# Tuning a minibinder against a UPF0058 family protein

The surface this binder covers is mostly helical, with exposed leucines, isoleucines and a few aromatic rings set among charged side chains, and it extends to the target's N-terminus. The target is a UPF0058 family protein from Halapricum hydrolyticum, and the binder is a 94-residue miniprotein built around three helices.

Target sequence: MKHQELLHIHALLFKVSAYIKREDTSHADIFARYESQPTRPHHVHRGKDAHRTAITHLLCGCSRAIRAFHQHTQTASPGTTPS

Starting binder: LFFEEFFEALKELFEEADEDEDDEADAAMSKALKKFLKKFRKHMKEFKERFEKAAKSRGPPPPTRILIKIIEIMLESLDRFDESFLDILESPSD

Folding the sequences together gives this model.
């Protein structure tokens, strides 16, 4: 995968993760592995491996957060009746 | 569900990427990624439209609002990405 494409995907996922963290603090640790490594989307000179590792951590965190949002929708729904 | 399928498919795509890719492997992965993102962008627009229509009749639940905002962030990023990618993708032949 080209370095430019990794940067774009990294930036996309970073924005999604930042939004998730602001809106749902109950999942504080789901991005801990991402935050433990130094590579961020603006580090354009870091290698493909560094960005790929960072992307993998973001994907895992985003997937877990989305699953949790769907679970809350099914079991608890303030102001509406669930199906 | 839609988002779970997206993140899982993208994760599998990146797990298949080589550590030291040659130009042909890079081109094949770039083409697969662009095709995947084009399809996903279309599905995101359709999903957002259906949620917005449902929300007009009654307010959406809080998790649905979060999911709509996530779709908006992703579409905005893909719009910027598409402009750069489409130029790169079409540049060899224009």
């Amino acid at each position: 995968m080209k370095h430019q494409e990794l940067l774009h995907i990294h930036a996309l996922l970073f924005k999604v993760s930042a939004y998730i963290k602001r809106e749902d603090t109950s999942h504080a640790d789901i991005f801990a592995r991402y935050e433990s490594q130094p590579t961020r989307p603006h580090h354009v000179h870091r290698g493909k491996d560094a960005h790929r590792t960072a992307i993998t951590h973001l994907l895992c965190g985003c997937s877990r957060a989305i699953r949790a949002f769907h679970q809350h929708t099914q079991t608890a729904s303030p102001g509406t009746t669930p199906s | 569900l839609f988002f779970e399928e997206f993140f899982e498919a993208l994760k599998e795509l990146f797990e298949e990427a080589d550590e030291d890719e040659d130009d042909e492997a890079d081109a094949a992965m770039s083409k697969a990624l662009k095709k995947f993102l084009k399809k996903f962008r279309k599905h995101m627009k359709e999903f957002k439209e259906r949620f917005e229509k449902a929300a007009k009749s009654r307010g959406p639940p809080p998790p649905t609002r979060i999911l709509i905002k996530i779709i908006e962030i992703m579409l905005e990023s893909l719009d910027r990405f598409d402009e750069s990618f489409l130029d790169i993708l079409e540049s060899p032949s224009d």

All structures here are models, and every verdict on binding is a prediction computed from them, not a measurement. Each mutant is compared with the parent, meaning the best design so far. Mutations always refer to the binder.

## The two ends and helix 3

With p.Phe85Asn, predicted binding is unchanged. Phe85, in the binder's C-terminal loop, rests against target Glu5, whereas asparagine finds no stable partner. A ring lying on an acidic side chain probably contributes little. The starting design remains the parent.

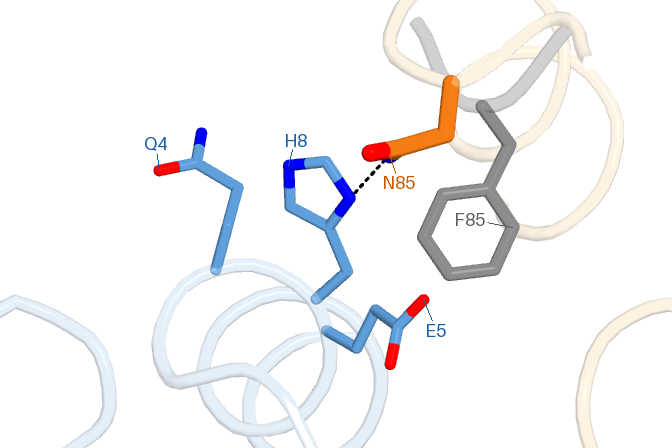
Close-up of p.Phe85Asn near target Gln4, Glu5 and His8, with the old side chain gray, the new one orange and target residues blue. Each close-up shows one of several predicted models, with close polar atoms joined by dashes; the description keeps to bonds found in a majority of the models.

The double mutant p.Glu4Arg and p.Lys69Tyr underperforms in silico. In the parent, Glu4 of helix 1 forms a salt bridge with target Arg67, and Lys69 of helix 3 lies against target Tyr19. The mutant cannot be placed reliably, so its contacts are unknown. Arginine facing arginine could repel, but the tyrosine may be just as responsible.

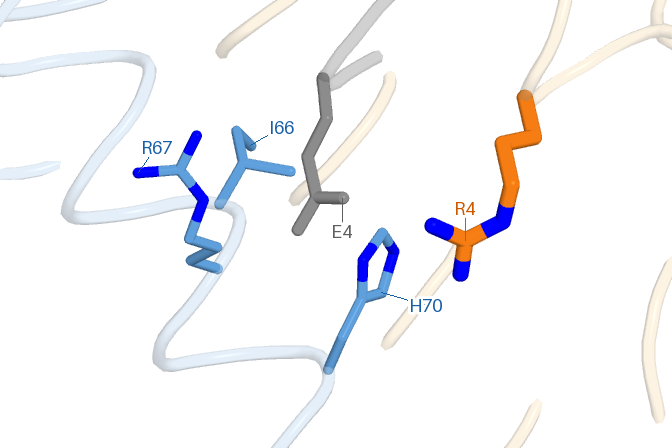
Here p.Glu4Arg is overlaid on the parent's pose, beside target Ile66, Arg67 and His70.

Combining p.Ser30Lys, p.Ile66Tyr, p.Lys69Tyr and p.Leu78Ser is predicted to diminish binding. The parent's Ser30, in helix 2, hydrogen-bonds to target Glu5. Along helix 3, binder Ile66 meets target Tyr19, Glu23 and Phe69, Lys69 meets Tyr19, and Leu78 covers Leu12. Again there is no trustworthy pose. Both this mutant and the previous one contain Tyr69, making it a suspect, though neither isolates it.

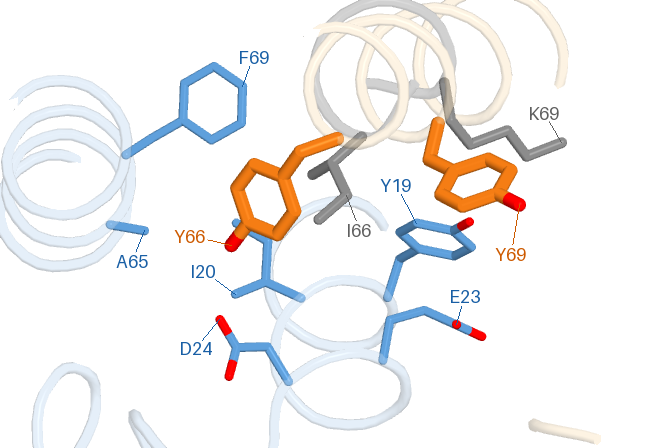
The mutations p.Ile66Tyr and p.Lys69Tyr appear with target Tyr19, Ile20, Glu23 and Phe69.

For p.Glu4Leu, p.Pro63Asn, p.Ser77Glu and p.Phe81Met together, predicted affinity increases. Leu4 trades the salt bridge to target Arg67 for packing against target Ser63 and Ile66. In the loop before helix 3, Pro63 touches target Thr73, while its replacement lies on target Phe69 and hydrogen-bonds to that residue's backbone.

In helix 3, Glu77 keeps serine's contact with target Leu12 and adds a salt bridge to target Lys15. Flexible Met81 retains the ring's contacts with target His8 and Ile9 and also reaches Leu12. Any of these could help, so credit goes to the set, which becomes the parent.

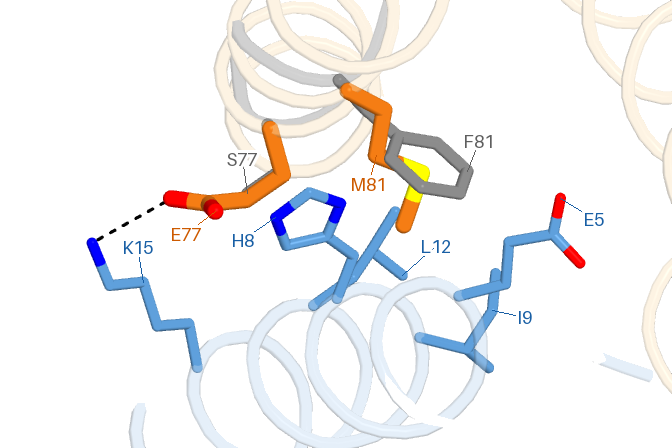
The mutations p.Phe81Met and p.Ser77Glu are shown against target Glu5, His8, Ile9, Leu12 and Lys15.

## The charged rim and outer positions

Predicted binding is improved by p.Asp18Ala with p.Phe40Ala. Asp18, at the end of helix 1, pairs with target Arg52 but also sits near the like-charged target Asp49. Alanine only grazes Arg52, so removing a repulsion may outweigh losing a salt bridge. Position 40 in helix 2 has no lasting target contact either way, although an indirect effect is possible. Binder Met74 also gains contact with target Leu12. Both mutations carry forward.

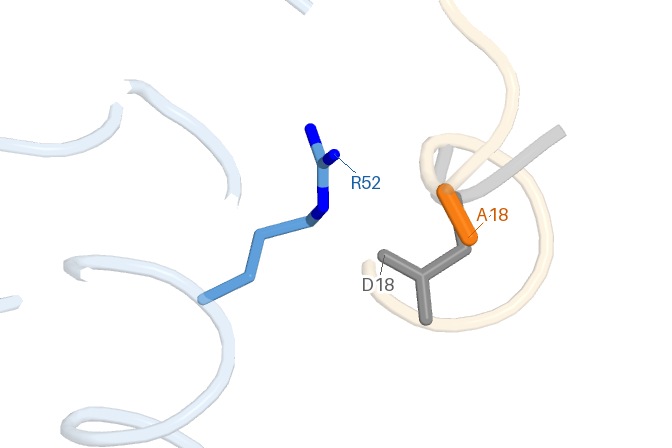
The site of p.Asp18Ala is shown beside target Arg52.

The mutation p.Asp82Glu makes no appreciable difference to predicted affinity. Neither acid engages the target from this helix 3 position. Binder Met74 slips off target Leu12 again, apparently at little cost, and the parent stays.

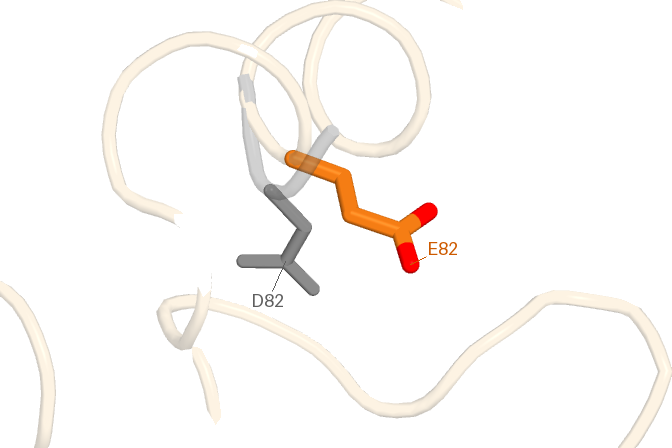
This view shows p.Asp82Glu, with no target residue near enough to draw.

With p.Leu1Tyr and p.Arg65Asn, predicted affinity decreases. The binder's N-terminal leucine skims target His70, and Tyr1 makes a backbone hydrogen bond there. Position 65 in helix 3 only brushes target Tyr19 before and after. These contacts do not explain the drop, and the pair is discarded.

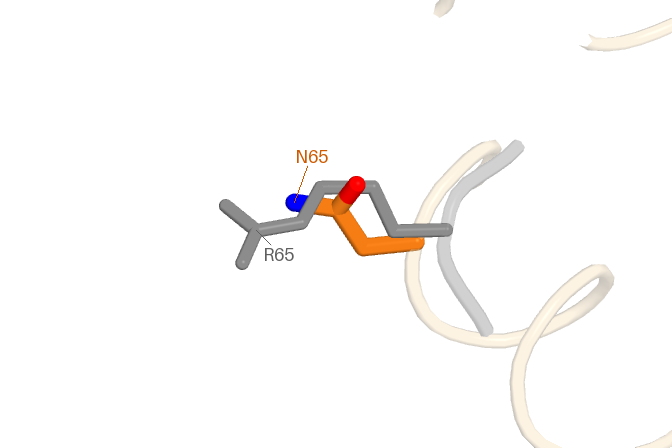
The view centers on p.Arg65Asn, without any target residue close enough to include.

The p.Ile88Val mutant performs on a par with the parent in silico. This C-terminal loop position has no persistent target contact with either residue, so trimming a methyl group plausibly goes unnoticed. Isoleucine stays.

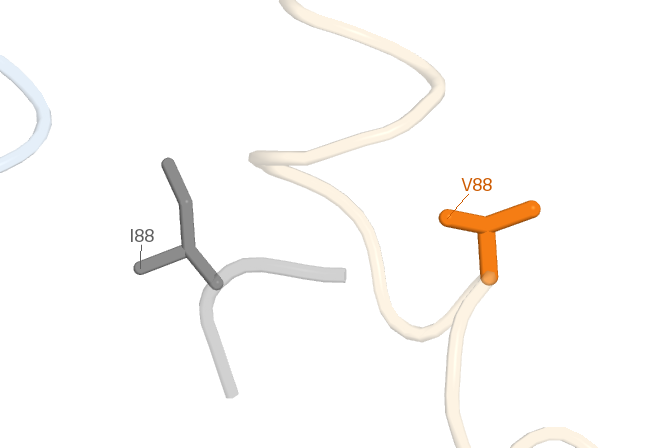
For p.Ile88Val, the old binder is overlaid on the new pose, with no target residue near enough to draw.

Pairing p.Asp20Pro with p.Ile66Val leaves predicted binding level. In the loop after helix 1, Asp20 has no regular target partner and proline just reaches target Met1. Binder Val66 keeps isoleucine's contact with target Phe69 and adds target Glu23, suggesting that a smaller branched residue serves equally well. Neither is kept.

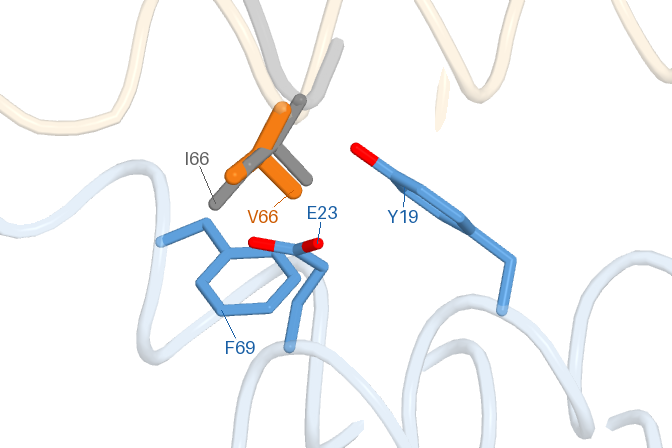
The mutation p.Ile66Val is drawn among target Tyr19, Glu23 and Phe69.

## Helix 1 and the neighboring surfaces

The combination of p.Phe14Leu, p.Ala18Tyr, p.Ile66His and p.Ser93Gln has no net effect on predicted binding. Phe14 in helix 1 touches target Met1, Leu6, Ile9 and Ile55, while leucine keeps only Met1 and Ile55. Tyr18 grazes target Asp49 as well as Arg52, and position 93 in the tail stays unengaged.

Binder His66 retains target Phe69 and adds Glu23 and Tyr19, hydrogen-bonding to the latter. Gains and losses could be canceling, which a combined mutant cannot reveal. The parent stands.

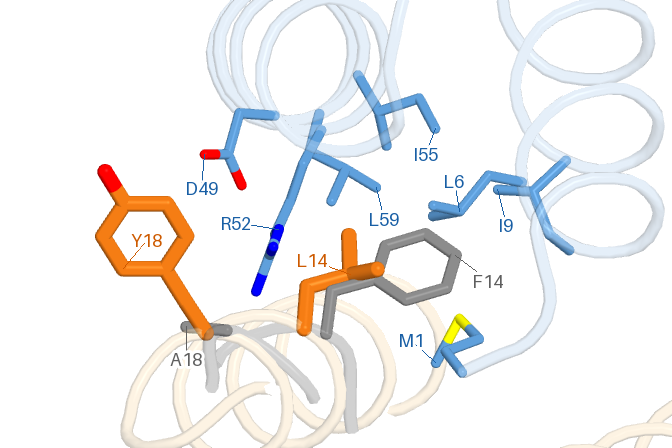
The mutations p.Phe14Leu and p.Ala18Tyr are shown with target Met1, Leu6, Ile9, Asp49, Arg52, Ile55 and Leu59.

Predicted affinity holds steady with p.Phe3Ile and p.Leu78Ile. In helix 1, Ile3 covers target Ile66 as the ring does, while Ile78 has only slight contact with target Leu12. Binder Asn63 shifts from target Phe69 to Thr73, losing its hydrogen bond. These hydrophobic swaps seem tolerated but are not adopted.

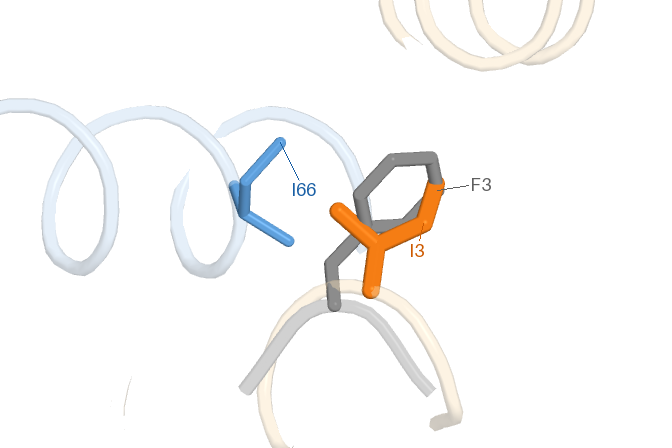
The mutation p.Phe3Ile is shown next to target Ile66.

Introducing p.Lys11Arg leaves predicted binding essentially the same. Both side chains reach from helix 1 onto target Leu59, presumably using their aliphatic stems, and the new charged tip gains no partner. Lysine is retained.

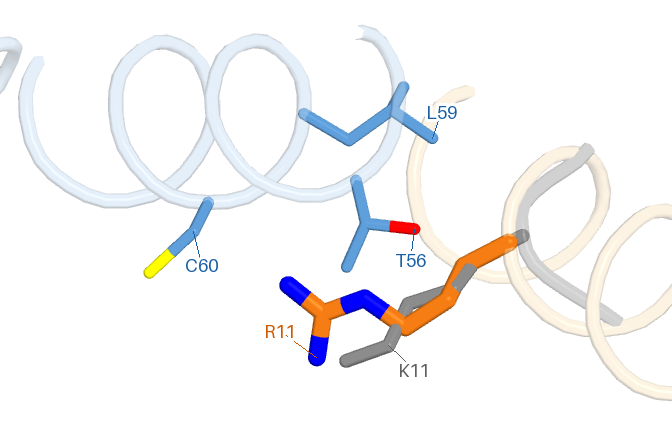
This close-up places p.Lys11Arg by target Thr56, Leu59 and Cys60.

The single mutation p.Leu1Ser is predicted to boost binding. Leucine barely meets target His70, and serine lightly touches both His70 and target Ile66. Elsewhere, binder Leu86 settles against target Glu5. A small polar residue may suit this exposed terminus, but such faint contacts do not establish the cause. This mutant becomes the parent.

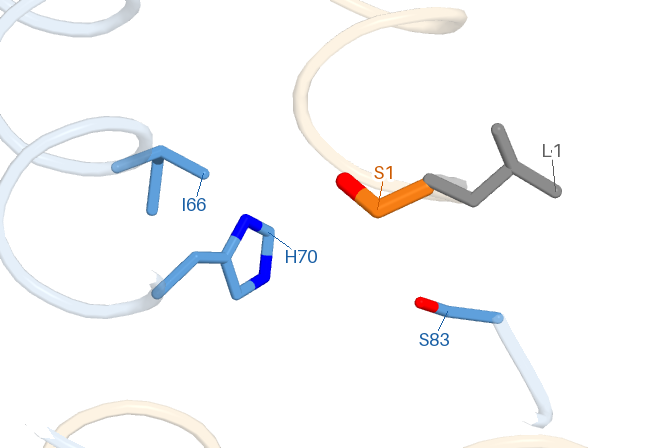
The mutation p.Leu1Ser appears with target Ile66, His70 and Ser83.

## Around target Met1, Leu12 and Leu59

With p.Met29Ser and p.Ile88Ser, predicted binding is unchanged. Met29 in helix 2 lies against target Met1, and serine keeps that contact while adding a hydrogen bond to its backbone. Position 88 remains free of the target. Binder Lys34 gains a salt bridge to target Glu5 as Leu86 leaves it. The new polar contacts may merely replace lost nonpolar surface, and the parent is kept.

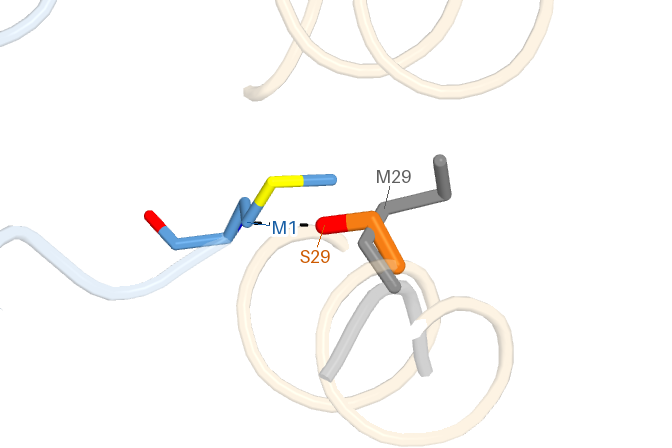
The mutation p.Met29Ser is drawn beside target Met1.

Predicted affinity decreases sharply with p.Leu13Lys, p.Met74Trp, p.Leu78Arg and p.Met81Val. The parent's Leu13, in helix 1, touches target Met1. Its Met74, Leu78 and Met81 all converge on target Leu12, with Met81 also covering His8 and Ile9. No dependable pose emerges for the mutant. Introducing two charges at nonpolar contacts while resizing two methionines probably disrupts packing, although no single mutation can be blamed.

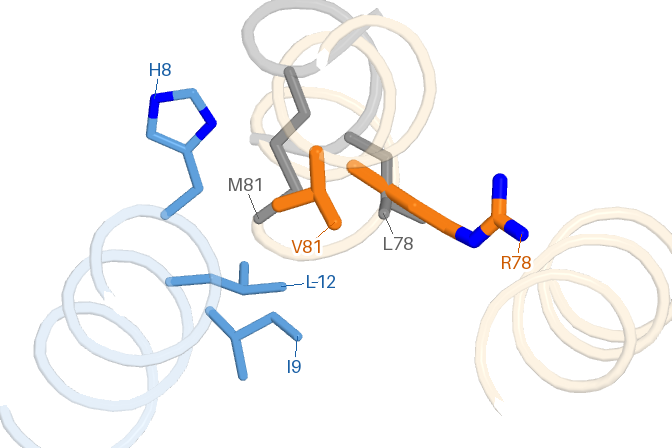
The mutations p.Met81Val and p.Leu78Arg are shown with target His8, Ile9 and Leu12.

The p.Lys11Asn mutant matches the parent in silico and is not carried forward. Asparagine still contacts target Leu59, so neither a long stem nor a positive charge seems necessary. Binder Leu86 loses target Glu5 with no evident penalty, which argues against that contact explaining the gain from Ser1.

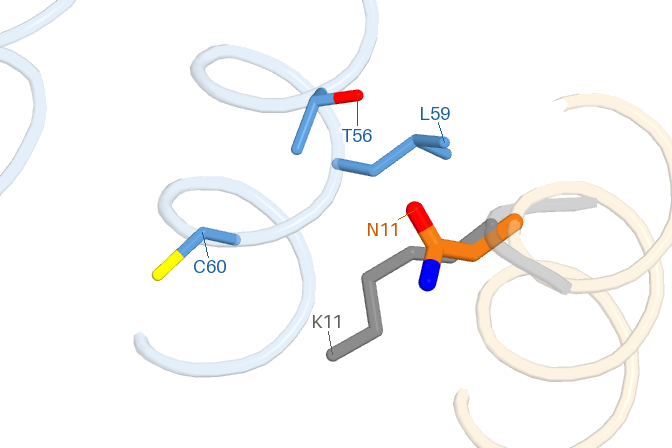
Here p.Lys11Asn sits by target Thr56, Leu59 and Cys60.

On its own, p.Phe14Leu outperforms the parent in silico and is kept. Leucine holds on to target Met1 and Ile55 but gives up Leu6 and Ile9. Binder Leu10 now reaches target Ile9, while binder Met74 loses target Leu12. The smaller side chain may let helix 1 settle more comfortably. Its earlier neutral showing came with three other mutations and a different parent, either of which could have masked a benefit.

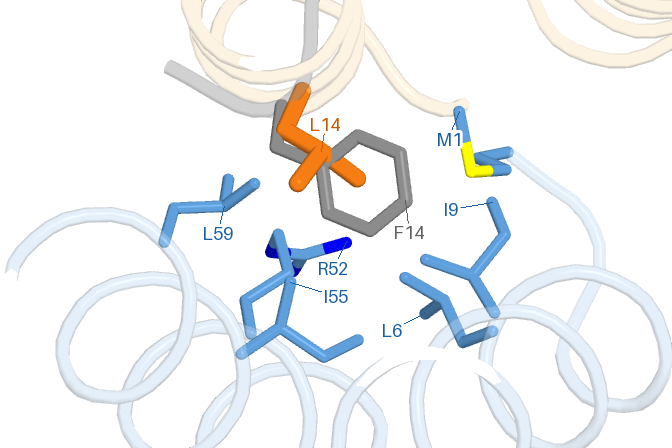
The mutation p.Phe14Leu is shown among target Met1, Leu6, Ile9, Arg52, Ile55 and Leu59.

## The interface as a whole

The best design carries p.Leu1Ser, p.Glu4Leu, p.Phe14Leu, p.Asp18Ala, p.Phe40Ala, p.Pro63Asn, p.Ser77Glu and p.Phe81Met. Its predicted binding is far better than the starting design's, and its interface is modeled with confidence.

Final binder: SFFLEFFEALKELLEEAAEDEDDEADAAMSKALKKFLKKARKHMKEFKERFEKAAKSRGPPPNTRILIKIIEIMLEELDRMDESFLDILESPSD

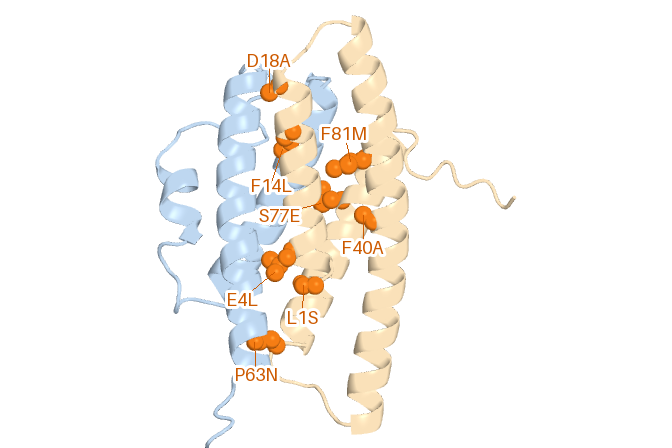
The whole final complex has the target in pale blue and the binder in pale orange, with side chains that differ from the start as orange spheres.

The predictions favor nonpolar coverage from two helices. On helix 1, binder Phe3 and Leu4 cover target Ile66, Phe7 covers Leu13, Leu59 and Cys62, and Leu10 meets Ile9. Position 14 prefers leucine to phenylalanine against target Met1 and Ile55. On helix 3, binder Ile70, Ile73 and Met74 gather around target Val16, while Leu78 and Met81 cover Leu12. Several of these positions were never varied, so their support is structural only.

Around that core, the favored design pairs binder Glu77 with target Lys15, Asp26 with Lys48, and Glu21 with Arg52. Binder Ser30 hydrogen-bonds to target Glu5, and Asn63 to the backbone of target Phe69. Small uncharged residues appear to suit positions 1 and 18, while positions 11, 82, 85 and 88 tolerate the substitutions tried.

The predictions caution against charge or extra bulk facing target Leu12, a positive charge facing target Arg67, and tyrosine at binder position 69, though each warning comes from combined mutations. They also favor judging a mutation by its fit to the whole neighborhood, since extra contacts alone do not reliably raise predicted affinity.